Engineer: A proline, set in a loop between a threonine and a leucine, is the landmark of this site on a DUF1573 domain-containing protein from Bacteroidota.

That target reads: MKKIIFFFLIAAFLCACENKLQPESKVSNALEVSQKTMSPEDYPVMTFAETNFDFGKIKQGDVVTHIFKFTNTGKTPLIIQGATGSCGCTVPETPKDPVSPGASSQIKVVFNSAGKEHRQSKTVTVVANTNPAETKIGITADVEIPAPAKR

The starting minibinder, 94 residues long, reads: GKKEEEEFVKKFEKFMKEVLEKEFPNFSEKKRKEILKLAKEAGKEMAKKWKKDLKWMLKILKSKNLPMRYQYFFQLGNKSKKLKELYKLLKESQ

Computed backbone of the complex, before any changes:
Amino acid sequence: MKKIIFFFLIAAFLCACENKLQPESKVSNALEVSQKTMSPEDYPVMTFAETNFDFGKIKQGDVVTHIFKFTNTGKTPLIIQGATGSCGCTVPETPKDPVSPGASSQIKVVFNSAGKEHRQSKTVTVVANTNPAETKIGITADVEIPAPAKR
Amino acid sequence: GKKEEEEFVKKFEKFMKEVLEKEFPNFSEKKRKEILKLAKEAGKEMAKKWKKDLKWMLKILKSKNLPMRYQYFFQLGNKSKKLKELYKLLKESQ
């Protein structure tokens, strides 16, 4: 049974695929093969000193900034594709160049509290050549609403 | 240095030659020549742009670990204009 199924798959492959292998599919296959055959130690590793930061109490309208420091503790260079905040109020800045093994770098996160109130929790998703590809870091704040000016 | 930059460009071209032979054996000679010319240009751009990382990039190119070479240089592709153009050309049919 397995040998018969295996021959049918080979025959279908030879008949269907050999006329038109697209260059795009070969590039995609090379990347997929690389990911399937890589061991965990072949990936870079972002090791953050902290993955969450609490700004504490801030006044509504404050723009606050935190630096998330990390080290590439893996054995291969780290490439950060980018990062996105969970809202437009949270803007990350990431290294543009590769981060060498053993080197440290940072992700700057800016939080604009305009129009926000009370407890805020925001996530930044960092996409890199790590495994898994997505790393989440976060900030929290307690946004104080200004007291009424009119009494 | 200048010697490391020249070595990097040469080894990156060799890597791309290996990729063409292994993954794209049916490309025309004209297309292979075009890709290798662009690989030389991309190698020069990478060596200048990431001069501080040149020793690491050379170490990766000298590695027998083929998946690591693919992962690094293909995922680096959106960080360099010439490298992006090179991979676009690989994705096109003849």

Analyst: The structures and binding effects here are all computed predictions, with no measurement behind them. Each round is compared with the best design so far, the reference. At first that is the starting design, which has no reliably predicted pose.

Engineer: Suppose someone swaps in valine in place of Pro67 and glutamate in place of Lys91. Would that be an upgrade for binding?

Analyst: No, a predicted downgrade. The edits lie in the binder's fourth and fifth helices, but with no settled pose before or after, contacts can't explain it.

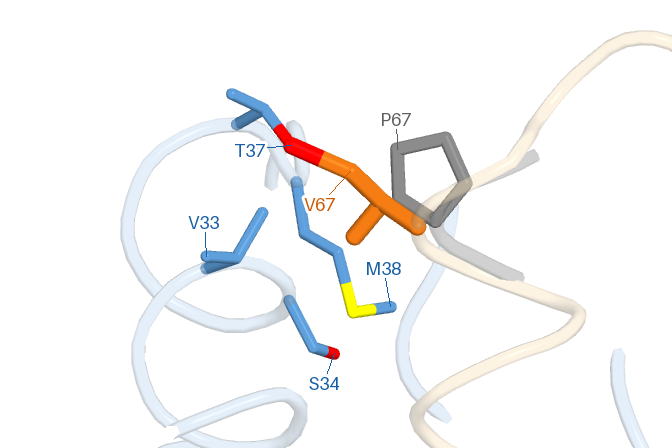
Valine in place of Pro67, with the old side chain gray, the new one orange, and target Val33, Ser34, Thr37 and Met38 blue. Dashes in these pictures mark polar contacts in a single prediction; the text follows the consensus of the predictions, so the two can differ.

Engineer: Would tyrosine in place of Gln71 be a gain or a loss?

Analyst: Neither one, as modelled, so the reference stays. From the fourth helix, the ring meets target Gln35, Met38, Tyr43 and Asn129, with a hydrogen bond to the Asn129 backbone, yet brings no clear advantage.

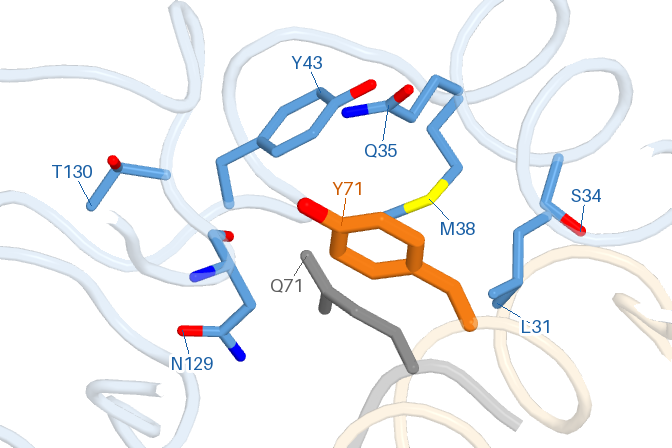
Tyrosine in place of Gln71, near target Gln35, Met38, Tyr43 and Asn129.

Engineer: How do isoleucine in place of Phe24 and tyrosine in place of Glu92 look?

Analyst: Unremarkable, with predicted binding about unchanged. Both sit in binder loops, and the pose remains uncertain.

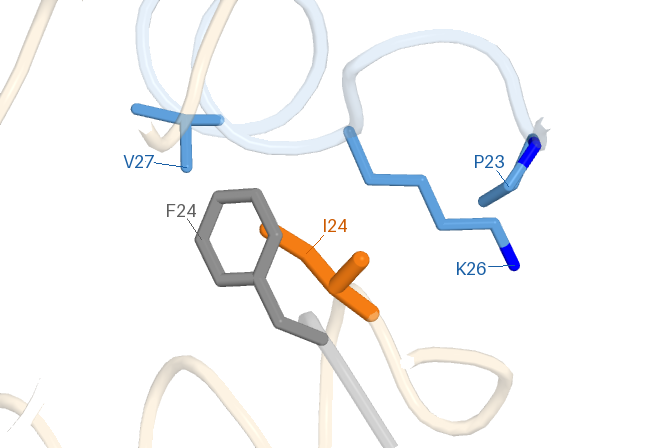
Isoleucine in place of Phe24, near target Pro23, Lys26 and Val27.

Engineer: Is arginine in place of Asn65, with methionine in place of Gln71, an improvement over the reference?

Analyst: No, it's predicted to be on par. Arg65, in a loop, forms a salt bridge with target Asp42, and Met71 rests against target Met38 and Tyr43. These plausible contacts aren't enough to displace the reference.

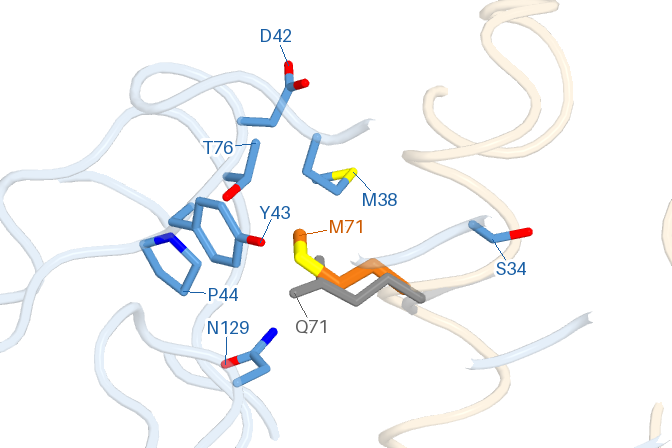
Methionine in place of Gln71, near target Met38, Asp42 and Tyr43.

Engineer: What happens to binding with isoleucine in place of Asp53 and phenylalanine in place of Tyr72?

Analyst: It is predicted to go up sharply, and this becomes the reference. Ile53, in a binder loop, lies against target Pro77, Pro98 and Ser100, while Phe72 on the fourth helix covers target Pro77 and Ile79. Shedding a charge and a hydroxyl probably suits this largely nonpolar patch, since burying polar groups costs them their water. Neither edit can take sole credit.

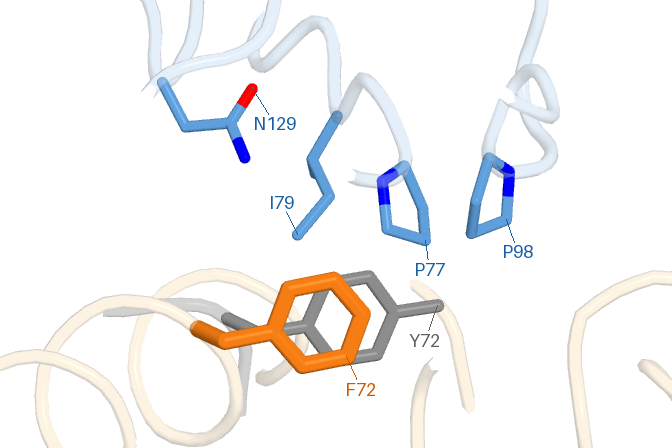
Phenylalanine in place of Tyr72, near target Pro77, Ile79 and Pro98.

Engineer: Suppose we put lysine in place of Pro67 and asparagine in place of Leu76. Is that an upgrade?

Analyst: No, a large predicted downgrade. In the reference, Pro67 touches target Ser34 and Leu76 leans on target Ile79, whereas the variant has no dependable pose. Losing nonpolar contact along the fourth helix may be the cause, through either edit or both.

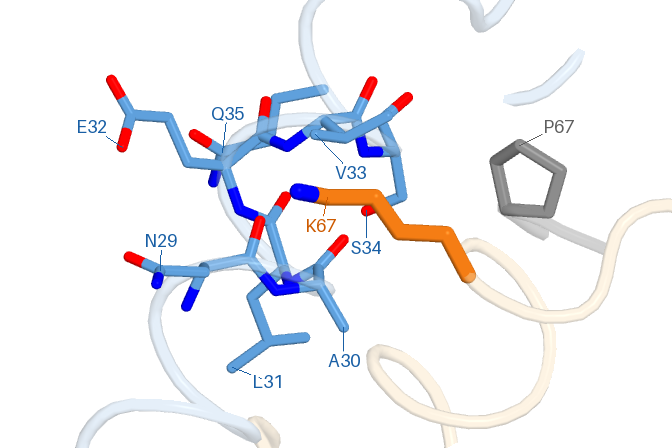
Lysine in place of Pro67, overlaid on the earlier design's pose near target Ala30, Val33 and Ser34.

Engineer: On this reference, would tyrosine in place of Gln71 be a gain or a loss?

Analyst: A predicted gain, and it is carried forward. Glutamine reaches only target Met38, while the ring also spans Gln35, Tyr43 and Asn129. Binder Lys91 picks up target Val27 as well. The same edit made no difference earlier, which suggests that it pays once the rest of the interface holds the helix in position.

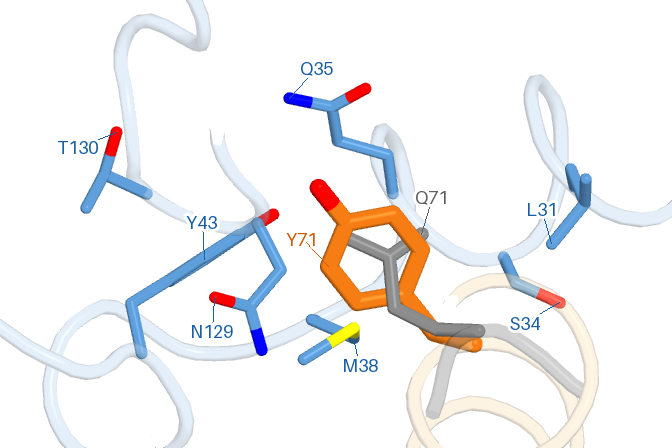
Tyrosine in place of Gln71, among target Leu31, Gln35, Met38, Tyr43 and Asn129.

Engineer: How do proline in place of Phe74 and aspartate in place of Glu92 look?

Analyst: Unremarkable, with computed binding much the same, so neither is kept. The pose shifts: position 74 trades target Leu31 for Phe13, position 92 loses its faint touch on target Pro23, and Lys91 leaves target Val27. Proline usually strains a helix, but new contacts may compensate. Binder Met68 meets target Thr76, binder Gln75 meets target Ile79, and Tyr71 hydrogen-bonds to the target's Asn129 backbone.

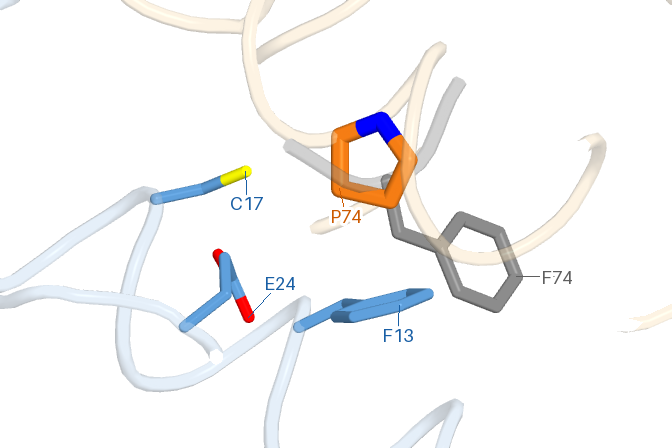
Proline in place of Phe74, with the old binder overlaid on the new pose near target Phe13, Cys17 and Glu24.

Engineer: Is lysine in place of Glu92 an improvement?

Analyst: No, it's modelled as on par. The pose moves, and both the graze on target Pro23 and Lys91's contact with target Val27 disappear. Since reversing the charge matters so little, position 92 seems peripheral.

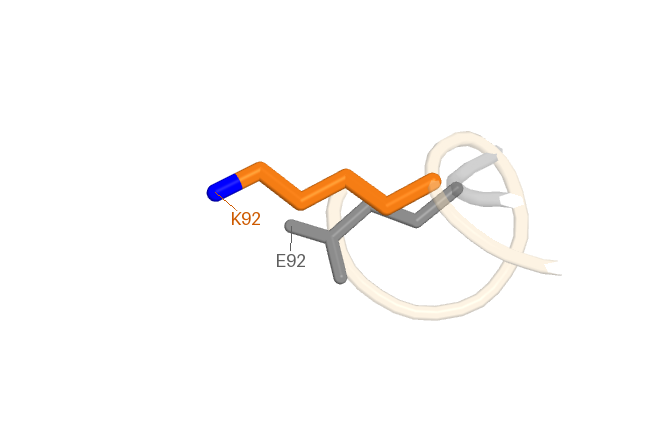
Lysine in place of Glu92, with the old binder overlaid on the new pose and no target residue close enough to draw.

Engineer: What happens with asparagine in place of Ile53 and phenylalanine in place of Lys79?

Analyst: Predicted binding goes down steeply. Asn53 hydrogen-bonds to target Ser100 and the Pro98 backbone but gives up Pro77. Phe79, also in a loop, keeps target Ile79 and adds Lys96, but lacks lysine's hydrogen bond to the target's Ile80 backbone. The binder shifts, taking Phe74 off target Leu31 and Lys91 off target Val27. The new contacts apparently can't repay those losses.

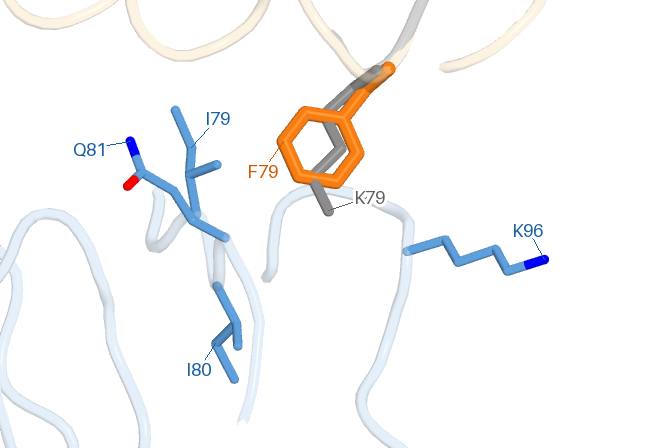
Phenylalanine in place of Lys79, with the old binder overlaid on the new pose near target Ile79, Ile80 and Lys96.

Engineer: Is the interaction likely to be reinforced by methionine in place of Phe24 and isoleucine in place of Asn65?

Analyst: No, the prediction has it undermined. Position 24 loses a marginal touch on target Val27. Asn65 hydrogen-bonds to target Asp42, whereas isoleucine only skims that residue, Thr37 and Met38. The lost bond may matter, although the pose also shifts, bringing binder Pro67 onto target Val33 and binder Gln75 onto target Ile79 and Gln81, and parting Lys91 from target Val27.

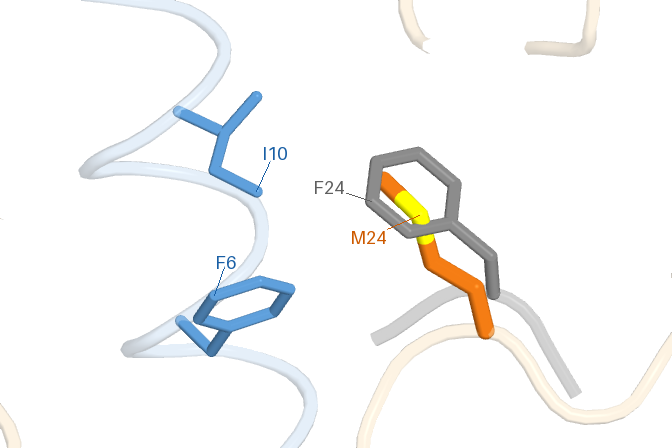
Methionine in place of Phe24, with the old binder overlaid on the new pose near target Phe6 and Ile10.

Engineer: Suppose someone puts tyrosine in place of Phe72 and histidine in place of Glu92. Would that be an upgrade?

Analyst: No, a computed downgrade. In a shifted pose, Tyr72 keeps target Pro77 and Ile79 and adds hydrogen bonds to Thr76 and the Pro77 backbone. Tyr71 gains one to the target's Asn129 backbone, and His92 has no lasting partner. Position 92 has seemed tolerant, so I suspect that burying the hydroxyl costs more than its bonds return.

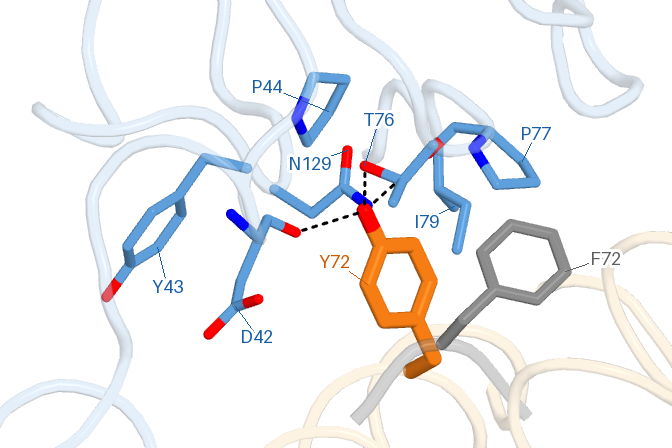
Tyrosine in place of Phe72, near target Thr76, Pro77 and Ile79.

Engineer: Would phenylalanine in place of Trp56, with aspartate in place of Tyr71, be a gain or a loss?

Analyst: Neither one, by prediction, and the reference stands. On the third helix, Phe56 covers target Pro77 and Pro101 as tryptophan does. Asp71 merely brushes target Lys2, Met38 and Asn129, and the altered pose loses Phe74's contact with target Leu31 and Lys91's with target Val27. The contacts don't explain why this costs so little.

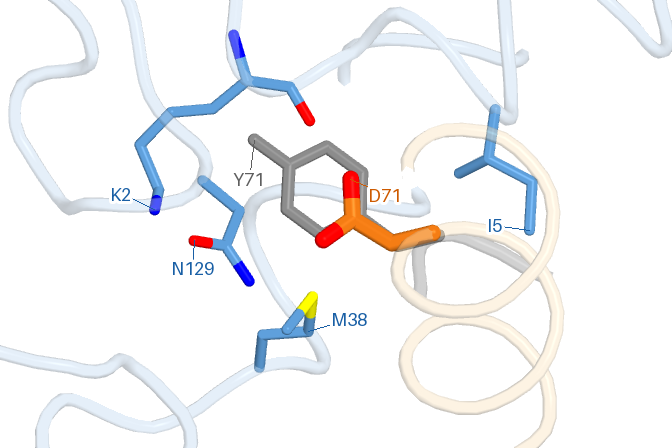
Aspartate in place of Tyr71, with the old binder overlaid on the new pose near target Lys2, Met38 and Asn129.

Engineer: How do leucine in place of Met68 and phenylalanine in place of Tyr87 look?

Analyst: Promising: predicted binding improves, and both join the reference. Leu68, on the fourth helix, keeps methionine's contact with target Asp42 and adds Thr76, so its branched shape may fit better. Position 87, on the fifth helix, has no stable target contact either way, though an indirect contribution is possible.

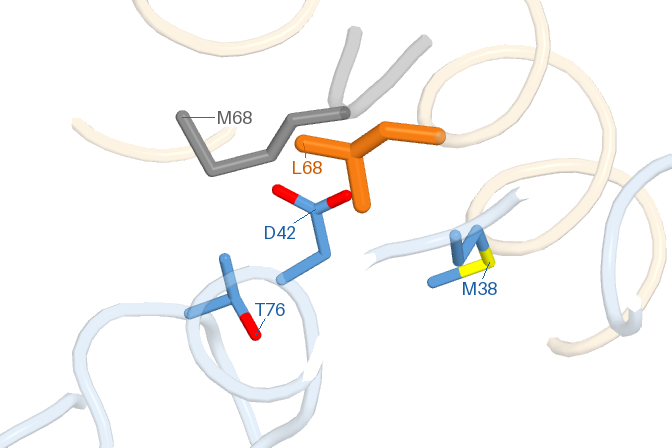
Leucine in place of Met68, near target Met38, Asp42 and Thr76.

Engineer: Is isoleucine in place of Leu66, with glutamine in place of Glu92, an improvement?

Analyst: No, it's expected to be on par, and isn't kept. Position 66, on the fourth helix, has no consistent target partner with either side chain. Gln92 grazes target Pro23 and binder Ser93 settles against it, to no evident benefit.

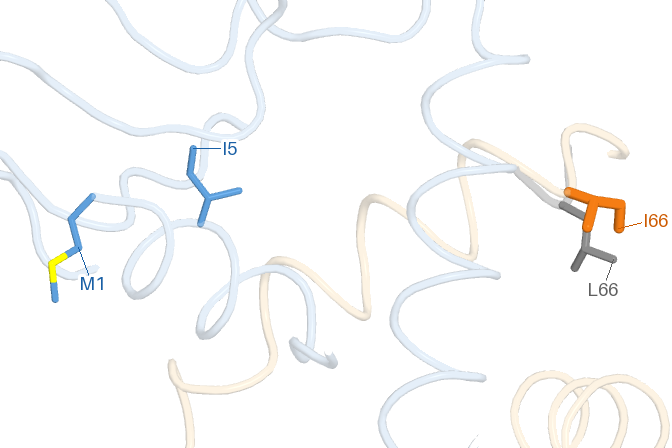
Isoleucine in place of Leu66, near target Met1 and Ile5.

Engineer: What happens with glycine in place of Leu68 and aspartate in place of Glu92?

Analyst: Modelled binding goes down. Glycine gives up target Asp42 and Thr76 and scarcely reaches Met38, while position 92 stays disengaged. The missing leucine side chain is the likelier cause, and glycine may also loosen the helix.

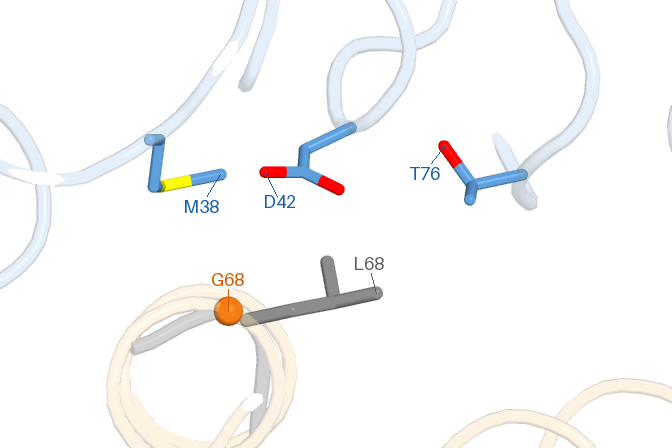
Glycine in place of Leu68, near target Met38, Asp42 and Thr76.

Engineer: Is the interaction likely to be reinforced by phenylalanine in place of Trp56 and tyrosine in place of Ile60?

Analyst: No, it's predicted to be badly undermined. Phe56 retains target Pro77 and Pro101. Tyr60, on the same helix, skims target Thr76 and Pro77 as isoleucine does, plus Asp42. Meanwhile Asn65 loses its hydrogen bond to target Asp42, and Tyr71 loses target Tyr43. Phe56 was tolerated in another pairing, so crowding by Tyr60 is plausible, though unproven.

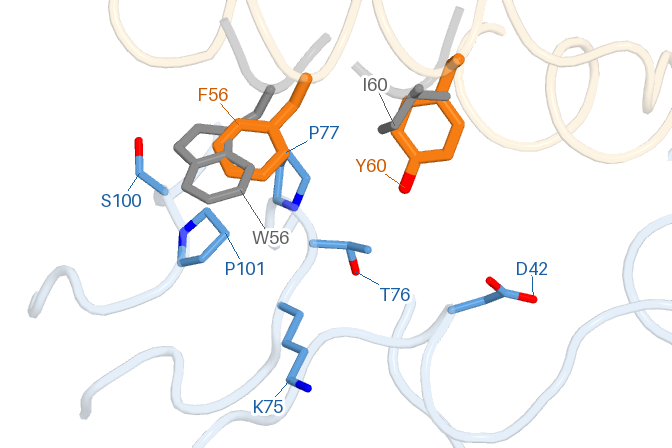
Phenylalanine in place of Trp56 and tyrosine in place of Ile60, near target Asp42, Thr76, Pro77 and Pro101.

Engineer: Suppose we put tyrosine in place of Lys49 and asparagine in place of Phe72. Is that an upgrade?

Analyst: No, a large predicted downgrade, with no trustworthy pose left. Lys49, on the second helix, only grazes target Asp97, whereas Phe72 covers target Pro77 and Ile79. Trading that ring for a small polar amide is the more obvious suspect, but the edits aren't separated.

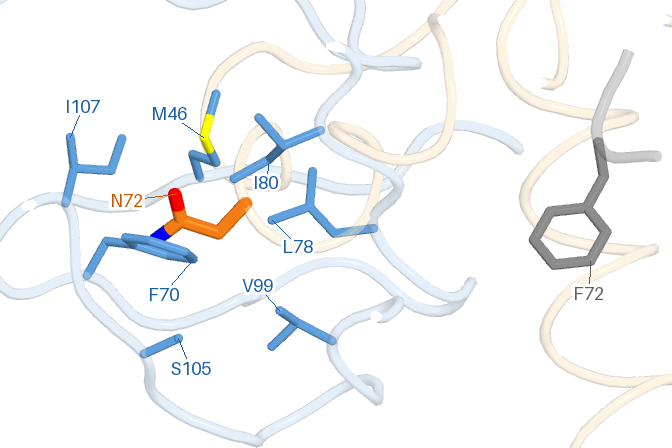
Asparagine in place of Phe72, overlaid on the earlier design's pose near target Phe70, Leu78 and Ile80.

Engineer: Which design comes out best overall?

Analyst: The one carrying Ile53, Leu68, Tyr71, Phe72 and Phe87. It is predicted to bind far better than the start, with a confidently modelled interface.

Its sequence is: GKKEEEEFVKKFEKFMKEVLEKEFPNFSEKKRKEILKLAKEAGKEMAKKWKKILKWMLKILKSKNLPLRYYFFFQLGNKSKKLKELFKLLKESQ

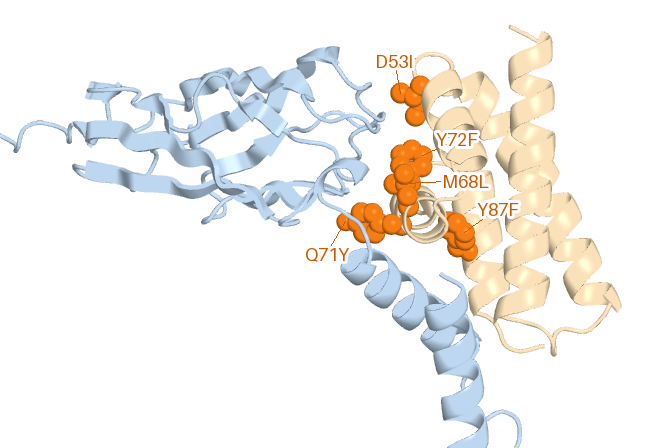
The whole final complex, with the target pale blue, the binder pale orange, and side chains that differ from the start as orange spheres.

Engineer: So what does this target want from a binder?

Analyst: The predictions favor nonpolar cover around target Pro77, Ile79, Pro98 and Pro101. The binder supplies it with Ile53, an aromatic ring at 56, Phe72 and Leu76. Nearby, they favor leucine at binder position 68, against target Asp42 and Thr76. Tyrosine at 71 helps across target Met38, Tyr43 and Asn129 once the pose is established, although one variant does about as well without it.

The favored design also keeps hydrogen bonds from binder Asn65 to target Asp42, Trp50 to target Asp97, Gln75 to target Gln81, and Lys79 to the target's Ile80 backbone.

The predictions disfavor variants with polar groups at binder positions 53, 72 or 76, glycine at 68, tyrosine at 60, isoleucine at 65, phenylalanine at 79, or a replaced Pro67. Those warnings come from paired edits, so individual blame is an inference. Position 92 appears to offer little, and extra hydrogen bonds are no sure gain where the target presents a nonpolar surface.